# Substitutions at an antibody's interface with a Tautomerase family protein

Target, Tautomerase family protein: MPFTRITLRQGYSEAALHQISTLLQQALVAEFDVPEHDCFQVIEMLPAGQRVFDRHYLSGGRSDNFVLFQVTAGRPRTRQQKQRFYHSLCTTLQAEMAIDPDDVMIIIQFNSTEEWSFSGGRMLAQEEL

Starting antibody, heavy chain (prefix H:) then light chain (prefix L:), each numbered sequentially from 1: VH: EVQLLESGGGLVQPGGSLRLSCAASGFDIDVSAMSWVRQAPGKGLEWVSAIYFTEDNIYYADSVKGRFTISRDNSKNTLYLQMNSLRAEDTAVYYCAKLGVYESYWGQGTLVTVSS VL: DIQMTQSPSSLSASVGDRVTITCRASQSIFAYRNWYQQKPGKAPKLLIYATDYRASGVPSRFSGSGSGTDFTLTISSLQPEDFATYYCQQFNKNPPYTFGQGTKVEIK

Predicted structure:
């Protein structure tokens, strides 16, 4: 049940955005034990003036291709699962799309079932995780 | 399922030309990183060339720069390697590959033999 | 181009042995090394990505480590299906993504 907001520059085709979505989903499935069909994402292409970021803070150098992944997940993951997820997503984006790892930023927020309603105004039940 | 099928290998004289093809199915080649990797008989793997979703991102090994050209035809979902000015050291099995972190997909390879 | 040099070129080992293969890059590479296994007549199979992460379905006896220019693949207890040739590959910021020359692991 993770939800991810992906924020990036303009100029990507729909097919390229789909590829980024697919690579993210592969990493979530493999490293966070997400079911293959549990996919919820919003992808936003923003103009240069609507993305403000430091070029060098904890990076070898960010370009205008800076991409942010904000992941919300309904149960915690271990330190190793998170480390594997960061490395896997960056490696996959570089290998398959030539996206520079220095341009990739990932933020994860964990909550619980009570913070989720998938439909119908119903709170998610714990055993449904 | 992903499948990659190479063709166009054969025997060619030094200085000759050959065009390899790789028919892809199960994914769209136009948004994937595609590579050619070769393996000389009894030798190791050598990365030859890659093309990414934009053609501004085309790369070659130093050993083939200026002689080989990677390209694709998105309408046919097919990757190409145009090999010119062939040398004996270009003799190898040529693999078409889609390299992924969790799974890699490779074709069966096509043999190119460069000899007099 | 970044050159990858593997050591040894070949080795002989018995089932149950600990095997270590070293891969050296011609210049320091930030974080990204892959390892592949290849059996005769087969295409290569990804084992390790991003230096130390196992690919999906790879047994825990395989591990990767290293930093800077020196990287290793370790098989903690060699199994009969592990006799193969192993390749390292660099995944630096930009292609080319070069391979090491390979290490053949044979039955002693």
């Amino acid at each position: 049940m993770p939800f991810t907001r992906i924020t990036l520059r303009q100029g990507y085709s729909e097919a390229a955005l789909h590829q980024i979505s697919t690579l993210l989903q592969q990493a979530l499935v493999a490293e966070f034990d997400v079911p293959e069909h549990d996919c919820f994402q919003v992808i936003e292409m923003l103009p240069a003036g609507q993305r403000v970021f430091d070029r060098h803070y904890l990076s070898g150098g960010r370009s205008d291709n800076f991409v942010l992944f904000q992941v919300t997940a309904g149960r915690p993951r271990t330190r190793q699962q998170k480390q594997r997820f960061y490395h896997s997503l960056c490696t996959t984006l570089q290998a398959e799309m030539a996206i520079d790892p220095d341009d990739v930023m990932i933020i994860i927020q964990f909550n619980s079932t009570e913070e989720w309603s998938f439909s119908g105004g119903r709170m998610l039940a714990q055993e449904e995780l | 399922e992903v499948q990659l099928l190479e063709s166009g290998g054969g025997l060619v004289q030094p200085g000759g030309s050959l065009r390899l093809s790789c028919a892809a199915s199960g994914f769209d080649i136009d948004v994937s990183a595609m590579s050619w990797v070769r393996q000389a008989p009894g030798k190791g793997l050598e990365w030859v060339s890659a093309i990414y979703f934009t053609e501004d991102n085309i790369y070659y090994a130093d050993s083939v720069k200026g002689r080989f050209t990677i390209s694709r035809d998105n309408s046919k979902n097919t990757l190409y390697l145009q090999m010119n000015s062939l040398r004996a050291e270009d003799t190898a099995v040529y693999y078409c590959a889609k390299l992924g972190v969790y799974e890699s997909y490779w074709g069966q390879g096509t043999l190119v033999t460069v000899s007099s | 181009d970044i050159q990858m040099t593997q050591s040894p070129s070949s080795l002989s080992a018995s089932v149950g042995d600990r095997v270590t293969i070293t891969c050296r890059a011609s210049q320091s590479i930030f974080a990204y090394r892959n390892w592949y296994q290849q059996k005769p007549g087969k295409a290569p199979k990804l084992l390790i990505y991003a230096t130390d992460y196992r690919a999906s379905g790879v047994p825990s006896r395989f591990s990767g480590s290293g930093s800077g220019t020196d990287f290793t693949l370790t098989i903690s207890s060699l199994q009969p299906e592990d006799f193969a040739t192993y390749y390292c590959q660099q995944f630096n910021k930009n292609p080319p993504y070069t391979f090491g020359q390979g290490t053949k692991v044979e039955i002693k």

Nothing here is measured in a laboratory: the structures are computed, and every effect is called from a structure prediction model's own confidence in the interface.

## L:p.Tyr32Ala with L:p.Tyr97Trp

Q: I'd welcome your opinion on whether L:p.Tyr32Ala plus L:p.Tyr97Trp, made in the starting design, pushes the affinity of the binder up or down.

A: Down, by prediction, so the starting design remains the current lead. L:Tyr32, in the first light-chain loop (CDR-L1), packs against target Thr91. L:Tyr97, in CDR-L3, only grazes target Gln94. The model places neither replacement reliably, so their new contacts can't be read. Alanine's tiny side chain probably cannot replace the tyrosine's packing, though the tryptophan may share the blame.

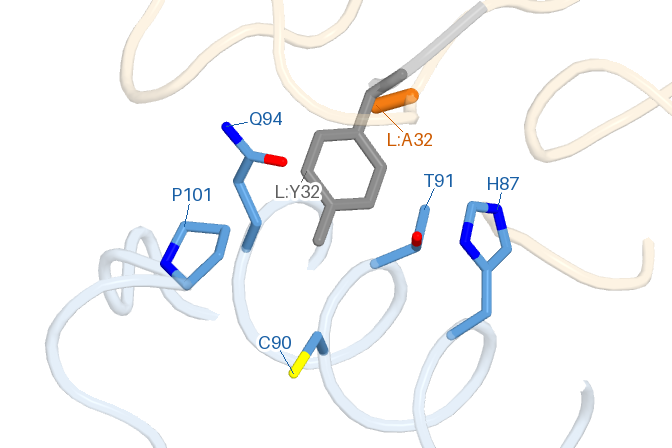
L:p.Tyr32Ala, with the old side chain gray, the new one orange and target residues including His87, Thr91 and Gln94 blue. Throughout, dashed lines are the polar contacts of just the one model drawn; the discussion ignores those that don't recur across predictions.

## H:p.Ser32Asn with H:p.Phe53Trp

Q: Tell me if H:p.Ser32Asn plus H:p.Phe53Trp compromises binding.

A: It doesn't; it is predicted to strengthen it, and both substitutions join the current lead. In CDR-H1, H:Ser32 lies near target Gln19 and Glu96 without firm contact, while Asn32 hydrogen-bonds to Gln19. In CDR-H2, H:Phe53 packs on target Ala16 and Met97. Trp53 keeps both, adds Tyr12, and hydrogen-bonds to the backbone of Met97. The larger aromatic ring, which also carries a polar N–H, likely suits this patch, but the pair is tested only together.

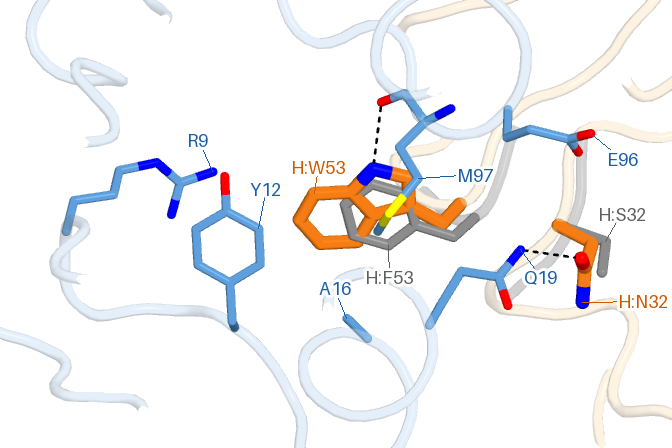
H:p.Phe53Trp and H:p.Ser32Asn beside target Tyr12, Ala16, Gln19 and Met97.

## H:p.Asn32Gln with H:p.Glu103Thr

Q: Would the binder bind better or worse after H:p.Asn32Gln plus H:p.Glu103Thr?

A: Neither; predicted binding is similar, and the current lead stands. Gln32 keeps the hydrogen bond to target Gln19, plausibly because it carries the same amide group as asparagine. In CDR-H3, H:Glu103 has only slight contact with target Gln26 and Glu96, and Thr103 has no steady contact. Elsewhere, the backbone pairing of H:Ala33 with target Glu96 and the salt bridge from L:Lys93 to target Asp102 disappear. The contacts don't explain why those losses cost so little.

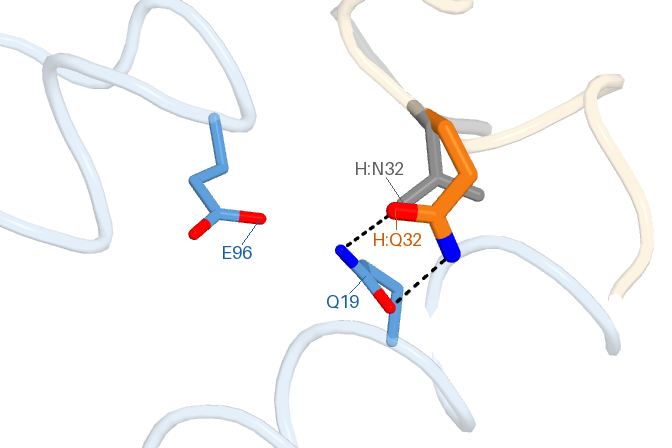
H:p.Asn32Gln beside target Gln19 and Glu96.

## H:p.Tyr102Asn with L:p.Phe30Leu and L:p.Phe91Val

Q: True or false: the variant with H:p.Tyr102Asn, L:p.Phe30Leu and L:p.Phe91Val binds the target less tightly than the current lead does.

A: True, it is predicted to bind far less tightly, and the lead is unchanged. H:Tyr102, in CDR-H3, packs on target Gln26, Ala27, Ala30 and Thr92 and hydrogen-bonds to Glu31 and Ser88. L:Phe30 packs on target His87, Cys90 and Pro101, and L:Phe91 on Ala95. None of the three replacements gets a dependable placement. Three aromatic side chains go at once, so lost packing is a fair inference, but no single culprit can be named.

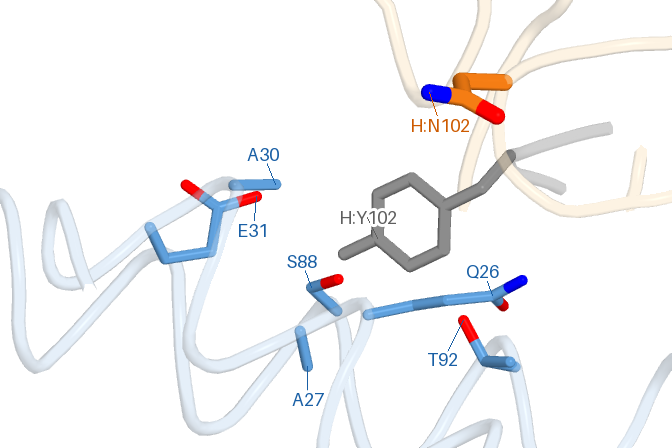
H:p.Tyr102Asn, with the variant laid onto the earlier design's pose, beside target Gln26, Ala27, Ala30, Glu31, Ser88 and Thr92.

## H:p.Trp53Phe with L:p.Tyr53Lys

Q: Any binding benefit from H:p.Trp53Phe plus L:p.Tyr53Lys?

A: None. The pair is a predicted liability, and the current lead keeps both original residues. H:Trp53 packs on target Tyr12, Ala16 and Met97 and hydrogen-bonds to Met97's backbone; phenylalanine has no polar group to repeat that bond. L:Tyr53, in CDR-L2, packs on target Ala30, Glu31 and Arg84, with hydrogen bonds to Glu31 and Ala30's backbone. The new side chains are not confidently placed, so the pair's shares in the loss stay unresolved.

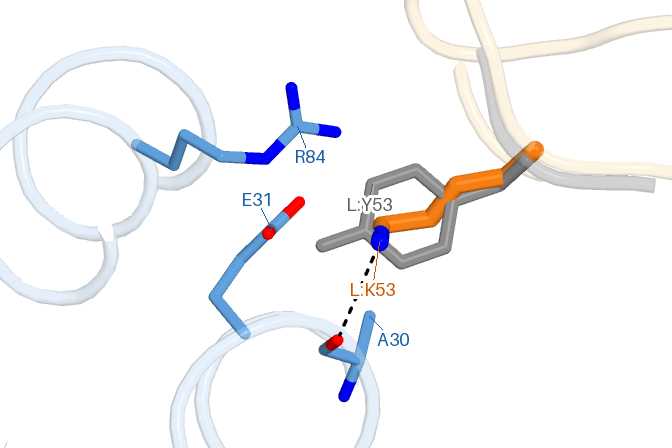
L:p.Tyr53Lys beside target Ala30, Glu31 and Arg84.

## H:p.Tyr102Ile with L:p.Tyr32Asn

Q: Is the variant with H:p.Tyr102Ile and L:p.Tyr32Asn a stronger or weaker binder than the current lead?

A: Weaker, by prediction, and neither substitution is kept. H:Tyr102 makes the packing and hydrogen bonds described earlier. L:Tyr32 now packs on target His87 and Ser88 and hydrogen-bonds to Arg84's backbone. Neither new side chain has a pose worth interpreting. Isoleucine is greasy but lacks both the aromatic ring and the hydroxyl, which may be why it is a poor stand-in; the asparagine could also contribute.

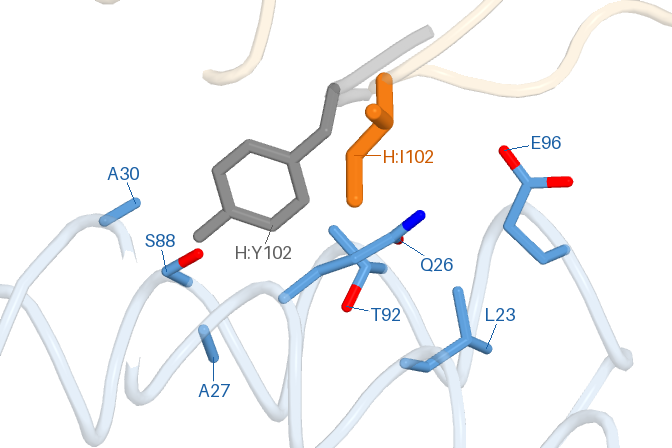
H:p.Tyr102Ile beside target Gln26, Ala27, Ala30, Ser88 and Thr92.

## H:p.Tyr102Phe with L:p.Tyr53Lys and L:p.Lys93Arg

Q: I'd welcome your opinion on whether H:p.Tyr102Phe, L:p.Tyr53Lys and L:p.Lys93Arg together push the affinity of the binder up or down.

A: Up, by prediction, and all three enter the current lead. Phe102 gives up the hydrogen bonds to target Glu31 and Ser88 but still packs on Gln26, Ala27, Ala30, Ser88 and Thr92. Lys53 hydrogen-bonds to Ala30's backbone and forms a salt bridge with Glu31, although its positive charge also sits near Arg84. In CDR-L3, L:Lys93 has salt bridges with target Asp100 and Asp102; Arg93 merely brushes Gln94. The new charge pairing with Glu31 may help, but the contacts don't settle which substitution matters.

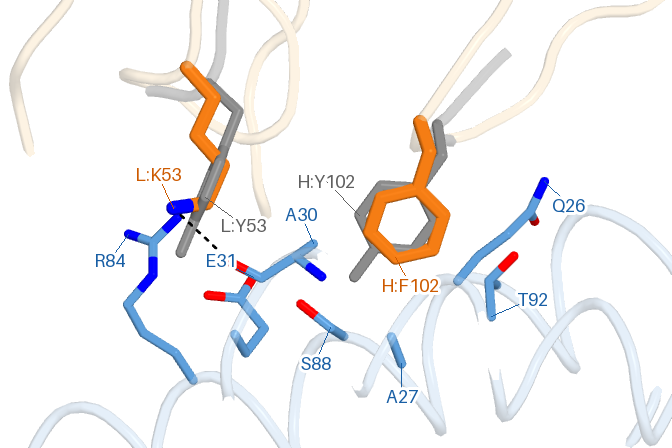
H:p.Tyr102Phe and L:p.Tyr53Lys beside target Ala27, Ala30, Glu31, Arg84 and Ser88.

## H:p.Asn32Tyr with L:p.Tyr97Ile

Q: Tell me if H:p.Asn32Tyr plus L:p.Tyr97Ile compromises binding.

A: Yes, predicted binding is compromised, and the current lead stays put. Tyr32 packs on target Gln19 where Asn32 hydrogen-bonds to it. L:Tyr97 packs on target Ala95, a contact Ile97 does not hold steadily. H:Val101 also stops packing on Thr91, though its backbone gains a hydrogen bond to Glu96. Swapping a small amide for a bulky ring probably suits polar Gln19 less well, but the loss at L:97 is an equally open explanation.

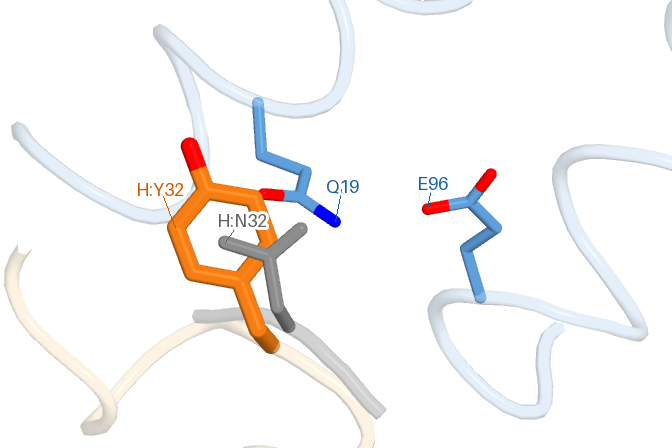
H:p.Asn32Tyr beside target Gln19 and Glu96.

## H:p.Trp53Glu with H:p.Phe102Tyr and L:p.Tyr32Leu

Q: Would the binder bind better or worse after H:p.Trp53Glu, H:p.Phe102Tyr and L:p.Tyr32Leu?

A: Worse, apparently, in the model's prediction, so none is carried forward. Glu53 loses tryptophan's packing and hydrogen bond, leaving faint contact with target Ser13 and Ala16. Tyr102 keeps most of the packing and regains a hydrogen bond to Ser88. Leu32 packs on His87, Ser88 and Thr91 but loses tyrosine's hydrogen bonds to Glu31, Ser88 and Arg84's backbone. A charged glutamate is likely a poor match for Ala16 and Met97, though the trial doesn't isolate it.

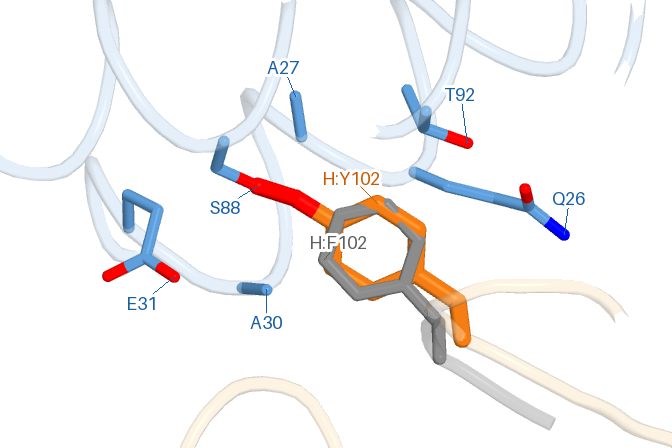
H:p.Phe102Tyr beside target Gln26, Ala27, Ala30, Glu31, Ser88 and Thr92.

## L:p.Phe30Tyr with L:p.Tyr32Asp

Q: True or false: the variant with L:p.Phe30Tyr and L:p.Tyr32Asp binds the target less tightly than the current lead does.

A: False; predicted binding is roughly equal, and the lead is retained. Tyr30 packs on target His87 just as Phe30 does, plausibly because both are aromatic. Asp32 gives up tyrosine's hydrogen bonds and packing for a light touch on Thr91. H:Glu103 gains a hydrogen bond to Gln26, but the contacts don't show whether that makes up the difference.

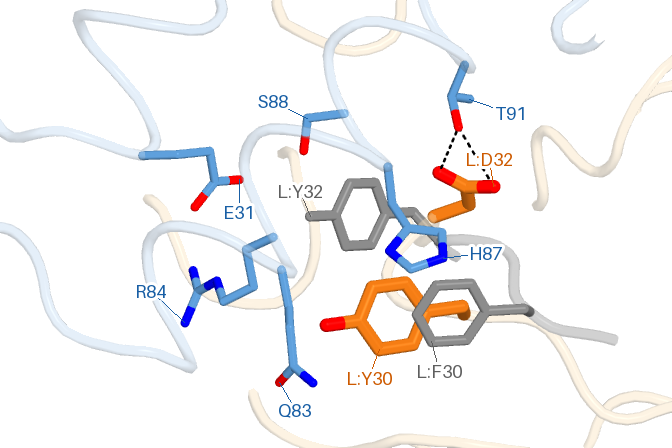
L:p.Tyr32Asp and L:p.Phe30Tyr beside target Glu31, Arg84, His87, Ser88 and Thr91.

## H:p.Asn32Arg with H:p.Trp53Phe and H:p.Phe102Leu

Q: Any binding benefit from H:p.Asn32Arg, H:p.Trp53Phe and H:p.Phe102Leu?

A: None. It's a large predicted liability, and the current lead is untouched. At stake are Asn32's hydrogen bond to target Gln19, Trp53's hold on Tyr12, Ala16 and Met97, and Phe102's packing around Ala27 and Ala30. The model is unsure where all three new side chains go. Losing aromatic bulk at 53 and 102 may contribute, but the three effects cannot be separated.

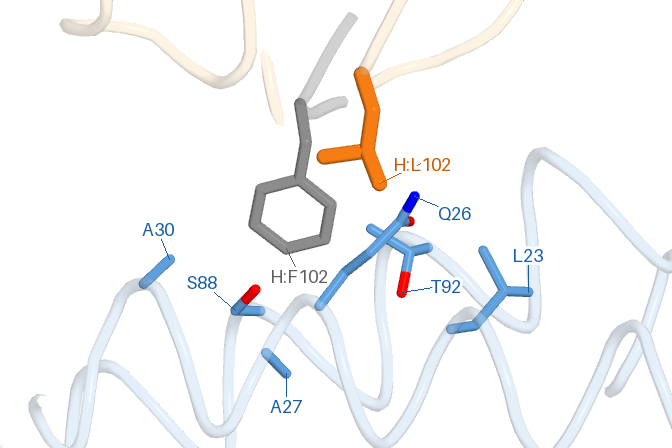
H:p.Phe102Leu beside target Leu23, Gln26, Ala27, Ala30, Ser88 and Thr92.

## H:p.Asn32Gln with H:p.Phe102Ile and L:p.Tyr97Trp

Q: Is the variant with H:p.Asn32Gln, H:p.Phe102Ile and L:p.Tyr97Trp a stronger or weaker binder than the current lead?

A: Weaker, by a large predicted margin, so the lead holds. Gln32 still hydrogen-bonds to target Gln19, and Trp97 still packs on Ala95. Ile102, however, packs only on Gln26, where Phe102 also covers Ala27, Ala30, Ser88 and Thr92. That makes the smaller, non-aromatic side chain the likeliest source of trouble, though not a proven one.

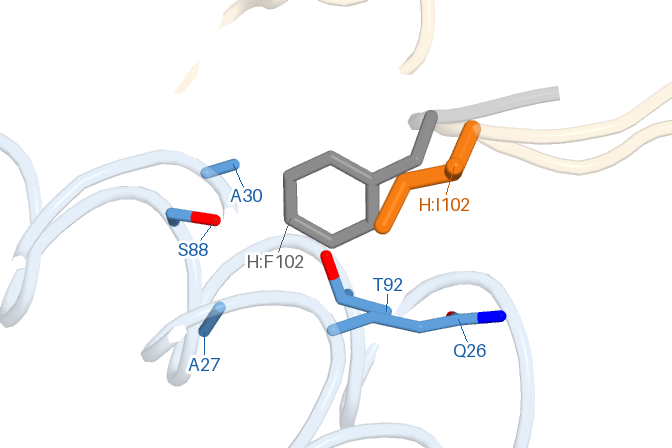
H:p.Phe102Ile beside target Gln26, Ala27, Ala30, Ser88 and Thr92.

## H:p.Phe102Lys with L:p.Tyr97Trp

Q: I'd welcome your opinion on whether H:p.Phe102Lys plus L:p.Tyr97Trp pushes the affinity of the binder up or down.

A: Down, and far down, by prediction; neither is adopted. Phe102's packing and L:Tyr97's contact with target Ala95 are both put at risk, and neither replacement is placed with confidence. A positively charged lysine probably fits poorly where an aromatic ring packs beside Ala27 and Ala30, but the tryptophan's share is unknown.

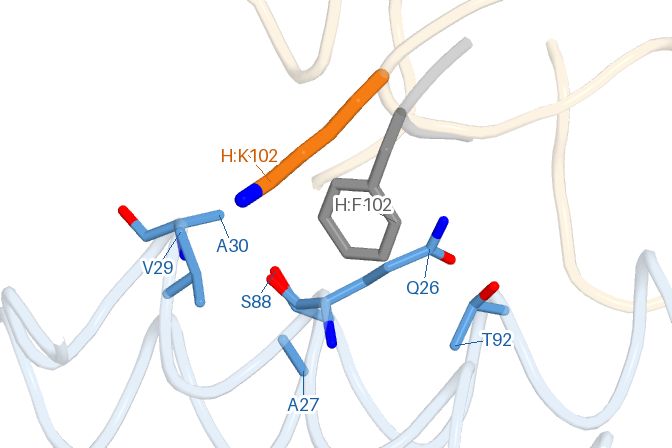
H:p.Phe102Lys, with the variant laid onto the earlier design's pose, beside target Gln26, Ala27, Ala30, Ser88 and Thr92.

## L:p.Ala31His with L:p.Tyr32Thr

Q: Tell me if L:p.Ala31His plus L:p.Tyr32Thr compromises binding.

A: It doesn't; it is predicted to strengthen it, and both substitutions are carried forward. L:Ala31 scarcely meets target His87. His31 packs on Arg84 and His87 and hydrogen-bonds to Glu31 and Ser88, the two side chains Tyr32 previously engages. Thr32 hydrogen-bonds to His87 and packs on His87 and Thr91. The histidine plausibly takes over the tyrosine's polar role, offsetting the loss of Lys53's salt bridge with Glu31.

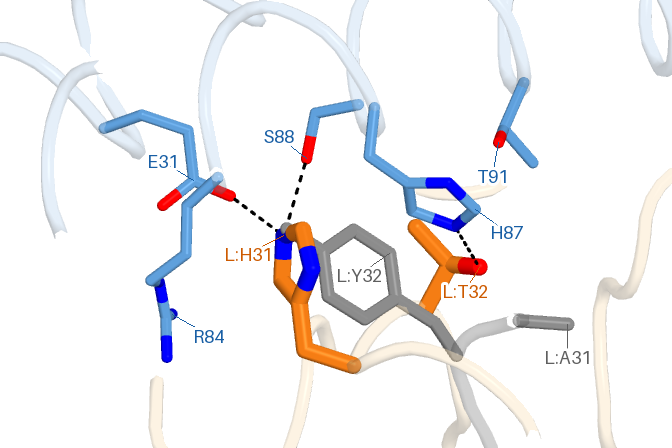
L:p.Tyr32Thr and L:p.Ala31His beside target Glu31, Arg84, His87, Ser88 and Thr91.

## The final design

This last variant is the overall best, predicted to be far better than the starting design, with moderate confidence in its interface.

Final antibody, heavy chain then light chain: VH: EVQLLESGGGLVQPGGSLRLSCAASGFDIDVNAMSWVRQAPGKGLEWVSAIYWTEDNIYYADSVKGRFTISRDNSKNTLYLQMNSLRAEDTAVYYCAKLGVFESYWGQGTLVTVSS VL: DIQMTQSPSSLSASVGDRVTITCRASQSIFHTRNWYQQKPGKAPKLLIYATDKRASGVPSRFSGSGSGTDFTLTISSLQPEDFATYYCQQFNRNPPYTFGQGTKVEIK

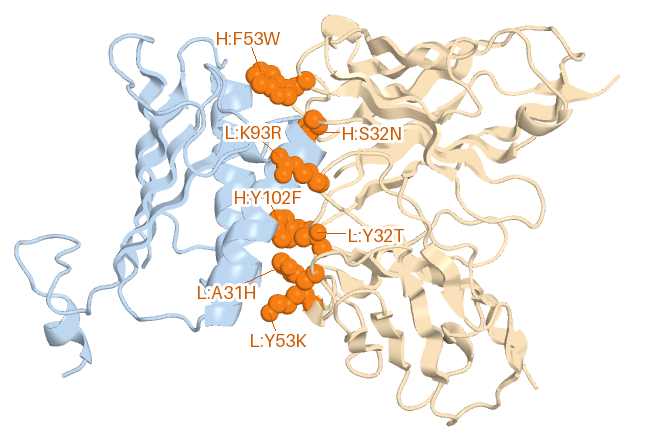
The whole final complex, with the target pale blue, the binder pale orange and side chains that differ from the start shown as orange spheres.

## What this target wants from a binder

The predictions favor an aromatic residue at H:102, packed among target Gln26, Ala27, Ala30, Ser88 and Thr92. Tyrosine and phenylalanine both appear in leading designs; asparagine, isoleucine, leucine and lysine appear only in losing combinations. At H:53, they favor tryptophan against Tyr12, Ala16 and Met97, over phenylalanine or glutamate. At H:32, a side-chain amide suits Gln19: asparagine is in the best design and glutamine keeps the contact, while tyrosine and arginine occur only in losing variants.

On the light chain, polar contact with Glu31, Ser88 and His87 looks useful, with histidine at L:31 and threonine at L:32. Position 32 is no simple rule, since aspartate is tolerated there in one pairing while asparagine loses in another. Positive charge at L:93 can pair with Asp100 and Asp102, as arginine does in the final model. Lysine at L:53 is less clear-cut, appearing in both a losing and a winning combination, close to the like-charged Arg84. Keeping tyrosine at L:97 is the cautious choice, because tryptophan and isoleucine appear there only in losing company.

Above all, the predictions advise against giving up aromatic packing at H:53 and H:102. Because every variant here combines substitutions, these remain leanings rather than isolated effects.